The binder covers one face of an Mth938-like domain-containing protein from Methylophaga: a helix, the loop leading into it and a neighbouring strand. This surface mixes exposed hydrophobic side chains with polar and charged ones. The binder is a 64-residue minibinder that meets it mainly with its first two helices. All structures and binding effects here are computed estimates, and only experiments could confirm them.

Target sequence: MKLSEEAVFEFNQIHSYDEQSVTVRQKNTQILKSYDLGFVLTPNQIIENIDVTNIQNLSADTLSALKALAPEVIIFATEAGLSFPLINMAKYFNEQGIGTEFMTLSSACHTYNLLLAEERSVVLLISP

Starting binder: MRYDKQLASTIAKMVLRETRGDEKEAKRKAEEYAERLKEEYPGLLEAIEEKIDYFLRRGLSFSQ

Each step makes one or more swaps in the baseline, the best design so far, and is compared with it.

The first step is R36->E, in helix 2 of the binder, where arginine rests against target F84. The swap is predicted to be neutral, so the baseline stays. Glutamate rests on the same ring, which suggests that the contact depends more on the side chain's carbon stem than on its charge.

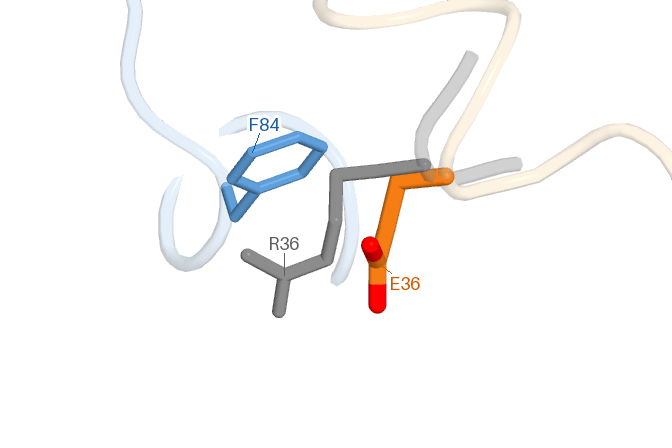
R36->E beside target F84, with the old side chain in gray, the new one in orange and the target in blue. These views use one predicted model apiece and draw its polar contacts as dashes; the discussion ignores those that don't recur across predictions.

Next is E18->Q/Y33->F. E18, in helix 1, touches target G81 and L82, while Y33, in helix 2, covers target L82, S83, F84 and I87. Both hydrogen-bond to the L82 backbone. The pair is predicted to be tolerated, without displacing the baseline. Q18 keeps only L82 and F33 keeps L82, S83 and F84. Both hydrogen bonds disappear, and the contacts do not explain why this costs so little.

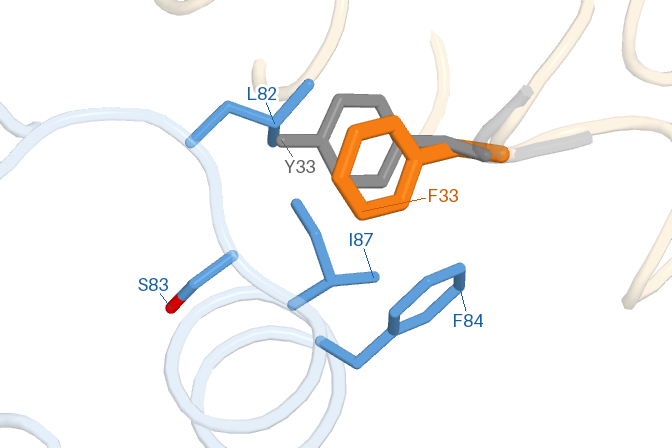
Y33->F with target L82, S83, F84 and I87.

T10->F/E40->K alters both helices. T10 lies against target F102, and E40 forms a salt bridge with target K91 while sitting near the like-charged E95. This variant comes out behind in the prediction, with no reliable placement on the target. Lysine may repel K91, or phenylalanine may crowd the strand; the two effects cannot be separated.

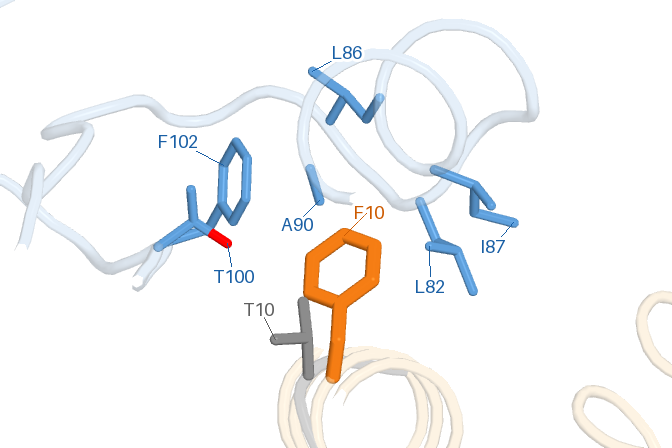
T10->F with target L82, L86, I87, A90, T100 and F102.

L37->Y replaces a helix 2 leucine that contacts target F84. It is predicted to be advantageous and joins the baseline. Tyrosine keeps F84, reaches target I87 and hydrogen-bonds to N88, while binder M14 picks up target G81. A large ring with a polar tip seems well matched to a hydrophobic patch bordered by an asparagine.

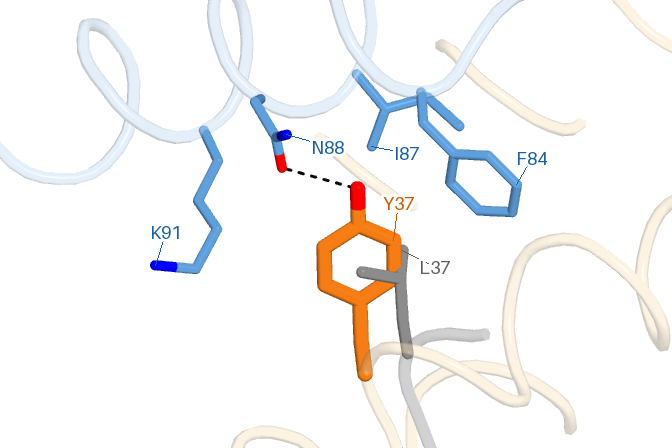
L37->Y with target F84, I87, N88 and K91.

In M14->Q/R36->A, the helix 1 methionine starts out against target G81, L82 and F102, and the arginine against F84. The prediction puts this pair far behind, and no dependable binding mode emerges. A polar amide probably suits the greasy L82 and F102 surface poorly, though alanine also removes the stem that covers F84.

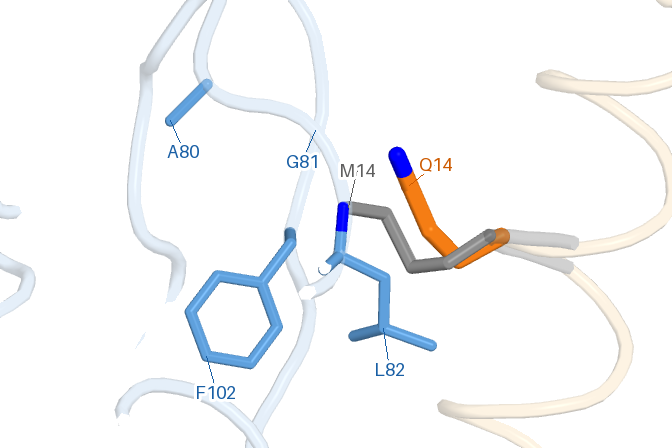
M14->Q with target A80, G81, L82 and F102.

E18->Q now comes alone, at the glutamate that touches target L82 and hydrogen-bonds to its backbone. It is predicted to be deleterious. Q18 only grazes L82 and binder L7 loses target I87, although Y37 gains target K91. The lost hydrogen bond may matter, but the same swap was tolerated alongside Y33->F in the starting design, so its cost appears to depend on context.

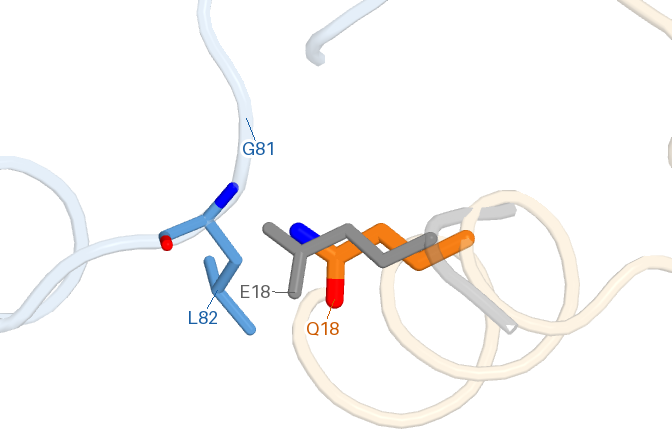
E18->Q with target G81 and L82.

R36->W/E40->I puts hydrophobic residues in place of the arginine on target F84 and the glutamate paired with target K91. The combination is predicted to be severely damaging, and the model cannot settle on a complex. Isoleucine cannot form the salt bridge, and tryptophan may be too bulky for its site.

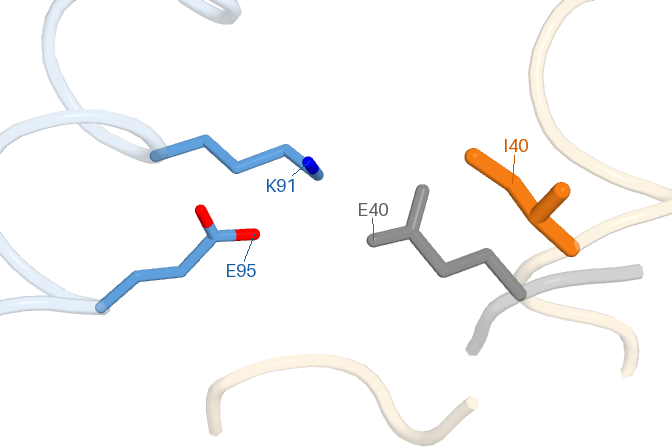
E40->I with target K91 and E95.

Q6->D shortens a helix 1 side chain that leans on target N94, and adds a negative charge. It comes out behind in the prediction. The binder docks differently, with D6 against target M103 and hydrogen-bonded to S107. Aspartate may be too short, or unsuitably charged, to hold the original position by N94.

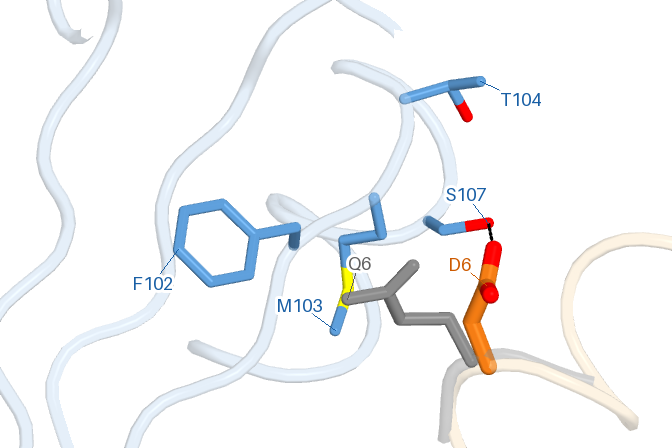
Q6->D with target F102, M103, T104 and S107, the old binder overlaid on the new pose.

The next step is T10->S/E32->V/E40->Q. In the baseline, T10 contacts target F102 and hydrogen-bonds to the T100 backbone, E32 in helix 2 just brushes target F84, and E40 pairs with target K91. The predicted effect is strongly deleterious, leaving the binder without a trustworthy pose. Removing the charge at 40 is a plausible cause, as is losing threonine's methyl group beside F102.

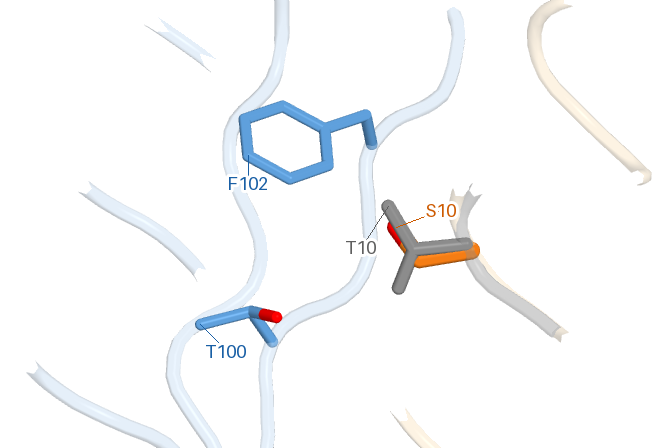
T10->S with target T100 and F102, the variant overlaid on the earlier pose.

Y3->N/E18->M/E40->Y changes a helix 1 tyrosine lying on target N94 and E95, along with the glutamates that bond to the target's L82 backbone and K91. This set falls far behind in the prediction, and its docking is uncertain. The new side chains at 18 and 40 lack the carboxylates that made those bonds, but no single swap can be blamed.

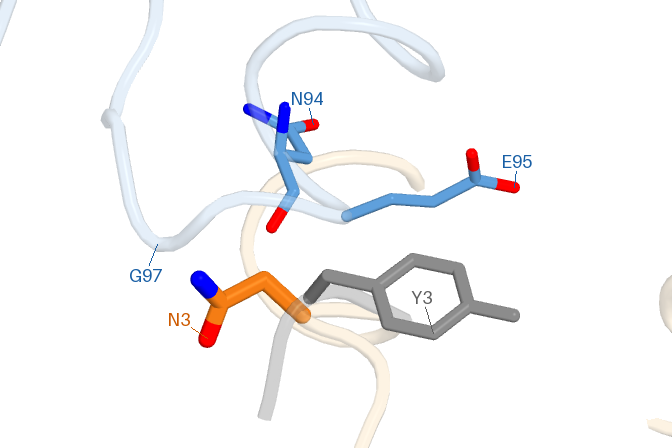
Y3->N with target N94, E95 and G97, the variant overlaid on the earlier pose.

Q6->S/M14->N/E18->V shortens side chains along helix 1, where Q6 meets target N94, M14 meets G81, L82 and F102, and E18 bonds to the L82 backbone. It is predicted to be very damaging. No convincing complex forms, perhaps because the smaller residues no longer reach the target.

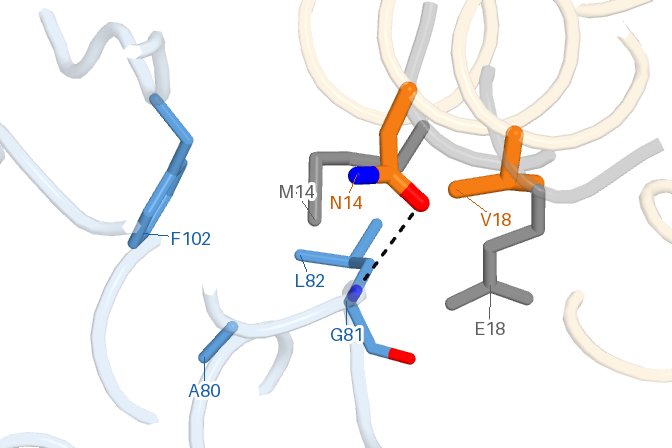
M14->N and E18->V with target A80, G81, L82 and F102.

E40->S changes only the glutamate that bridges to target K91. The swap is predicted to be strongly deleterious. Serine makes no lasting contact, the binder shifts, and its E18 comes off target L82. The salt bridge therefore appears to anchor the binder despite the nearby target E95, which fits the poor showing of every earlier variant that replaced E40.

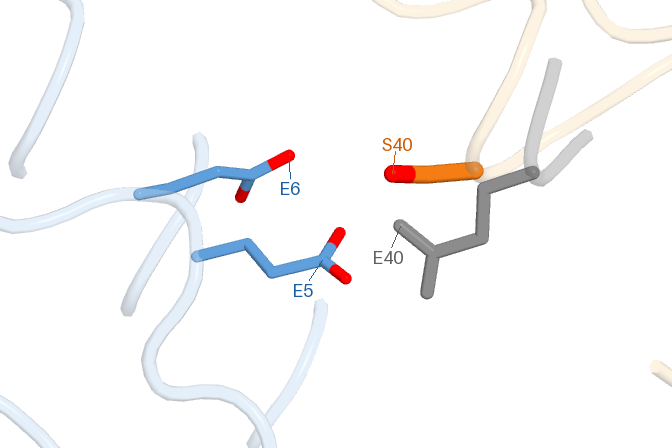
E40->S with target E5 and E6, the old binder overlaid on the new pose.

Q6->H/R36->W places rings at the binder positions touching target N94 and F84. In the prediction it comes out far behind, with no well-defined pose. Both variants containing W36 fare badly, hinting that tryptophan does not fit, but neither tests it alone.

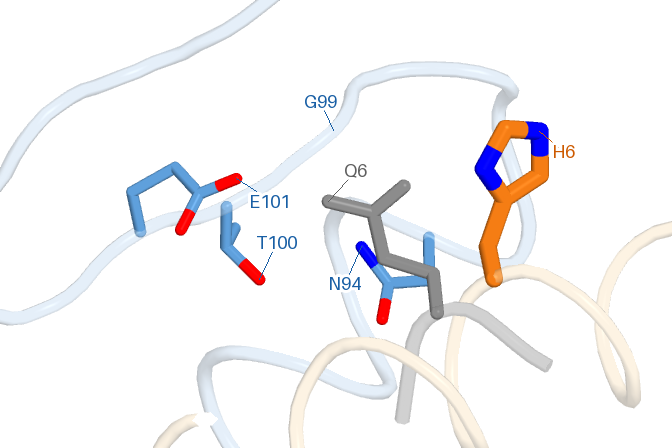
Q6->H with target N94, G99, T100 and E101.

K29->L/Y54->E changes residues in helices 2 and 3, neither of which is in steady contact with the target. The pair is predicted to be highly beneficial and becomes part of the baseline. L29 now sits against target L82, while E54 stays out of contact. Binder L7 trades target I87 for A90, and M14 and Y37 add target L86 and K91 respectively; binder Y3 and I11 lose target N94 and L82. Extra hydrophobic cover for L82 is an appealing explanation, though E54 could contribute through the binder's fold or charge.

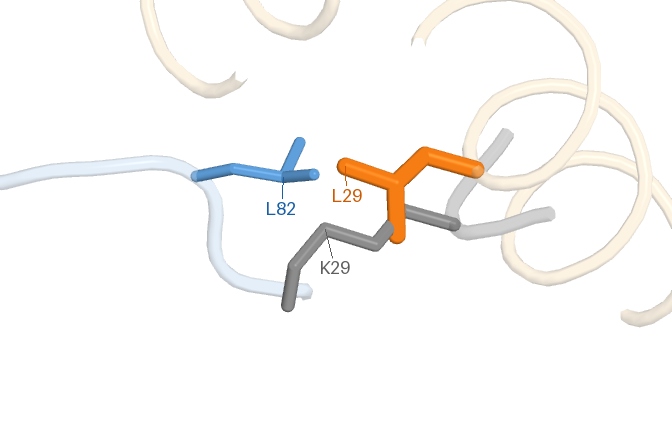
K29->L with target L82.

Y3->A/Q6->R/L7->F reworks the start of helix 1. Y3 touches target E95, Q6 touches N94, and L7 lies on A90 and K91 with a backbone hydrogen bond to N94. The trio comes out ahead in the prediction and is carried forward. R6 hydrogen-bonds to the target's N94 backbone and extends over G97 and G99, while F7 rests on I87 and K91. A3 hardly reaches N94 and E95, and binder T10 loses target F102. Arginine's reach and phenylalanine's broad ring may outweigh these losses, but the credit belongs to the set.

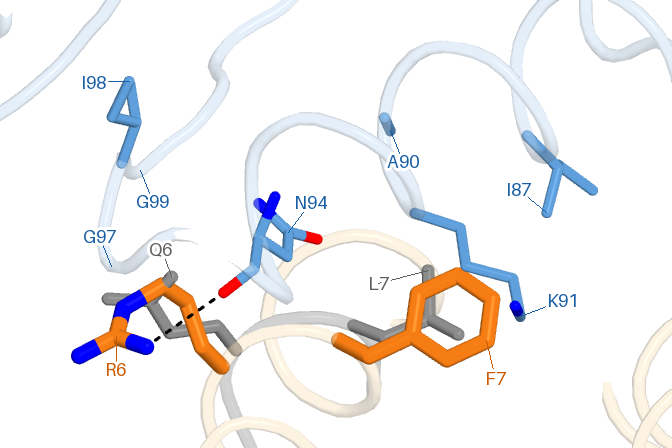
Q6->R and L7->F with target I87, A90, K91, N94, G97, I98 and G99.

F7->Y/L29->V/Y33->F acts on the hydrophobic contacts: F7 with target I87 and K91, L29 with L82, and Y33 with L82, S83, F84 and I87. It is predicted to be highly damaging. F33 keeps these neighbours and Y7 adds target F84 and a hydrogen bond to N88, but V29 loses L82. The binder shifts, bringing its Y41 onto F84 and taking its R6 off target N94 and G97. Valine may be too short, and the new hydroxyl may pull helix 1 out of place.

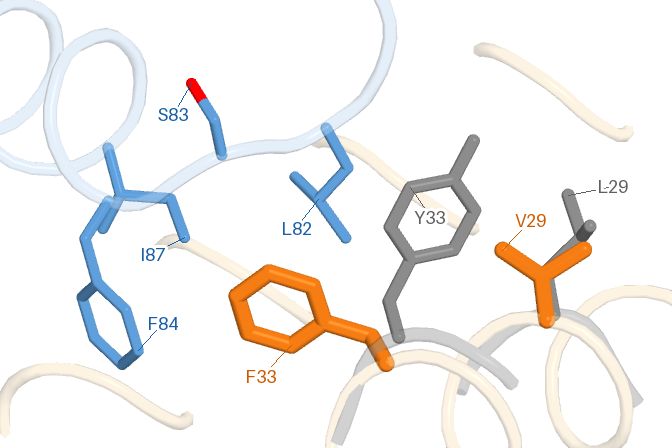
Y33->F and L29->V with target L82, S83, F84 and I87, the old binder overlaid on the new pose.

D4->E lengthens a helix 1 residue that has no stable target contact. The swap is predicted to be neutral and is not kept. E4 also stays clear of the target, although binder A3 settles against target E95. Little change is expected from exchanging acids outside the interface.

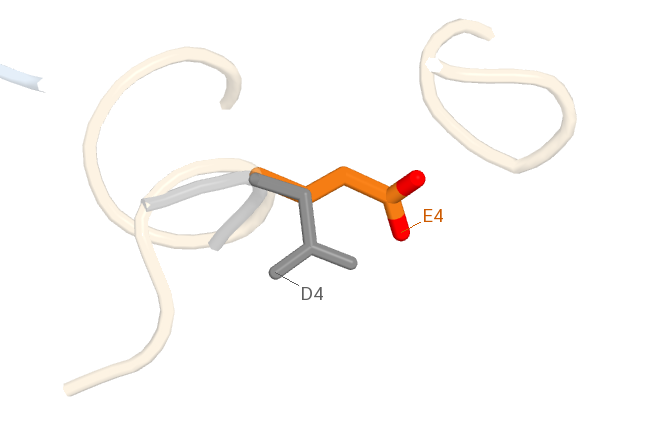
D4->E, with no target residue near enough to be drawn.

F7->H exchanges the ring lying on target I87 and K91 for a smaller, polar one. The prediction places it far behind. H7 keeps both neighbours and hydrogen-bonds to target N94. Binder T10 trades its bond to N94 for one to the target's T100 backbone and regains F102, while L29 loses target L82 and Y37 loses target F84. The new polar contacts seem a poor exchange for hydrophobic packing, as may also be true of Y7.

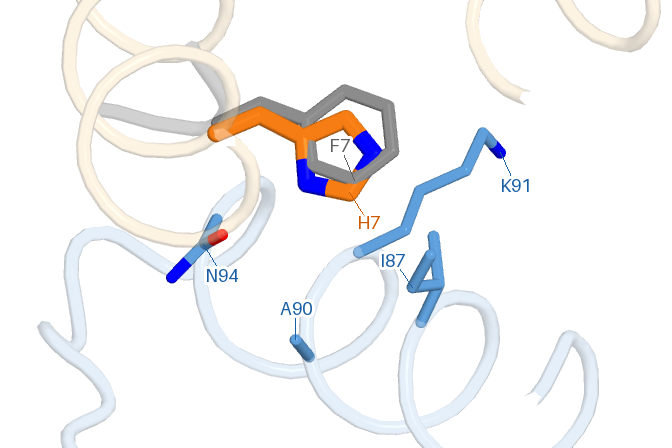
F7->H with target I87, A90, K91 and N94.

The best design carries Y3->A/Q6->R/L7->F/K29->L/L37->Y/Y54->E. It comes out far ahead of the starting binder in the prediction, with a confidently modelled interface.

Final binder: MRADKRFASTIAKMVLRETRGDEKEAKRLAEEYAERYKEEYPGLLEAIEEKIDEFLRRGLSFSQ

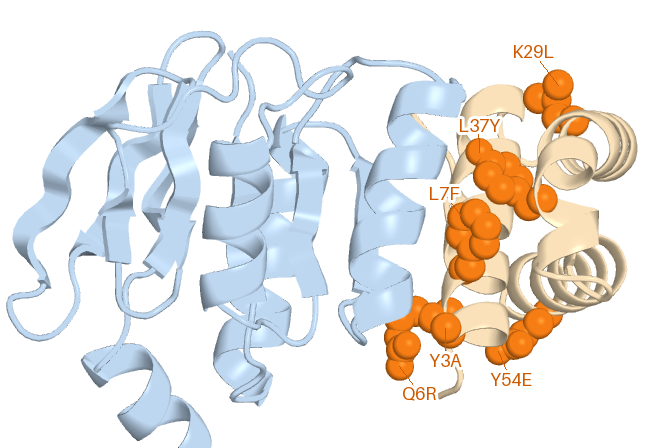
The final complex, with the target in pale blue, the binder in pale orange and side chains that differ from the start as orange spheres.

For this target, the predictions favor broad hydrophobic cover of L82, F84 and I87, with polar anchors around it. On the binder, that means phenylalanine at 7, methionine at 14, leucine at 29, an aromatic ring at 33 and tyrosine at 37, whose hydroxyl reaches target N88. The best-supported anchor is binder E40 with target K91. Binder E18 at the target's L82 backbone and R6 at its N94 backbone are also favored, and the modelled K13 salt bridge to target E101 remains untested. Binder positions 4 and 36 tolerate glutamate.

The predictions argue against replacing E40, putting aspartate at 6 or making the ring at 7 more polar. Polar residues at 14, valine at 29 and tryptophan at 36 also look unfavorable, though each appears only alongside other swaps. An added hydrogen bond seems worthwhile here only when the surrounding hydrophobic packing stays in place.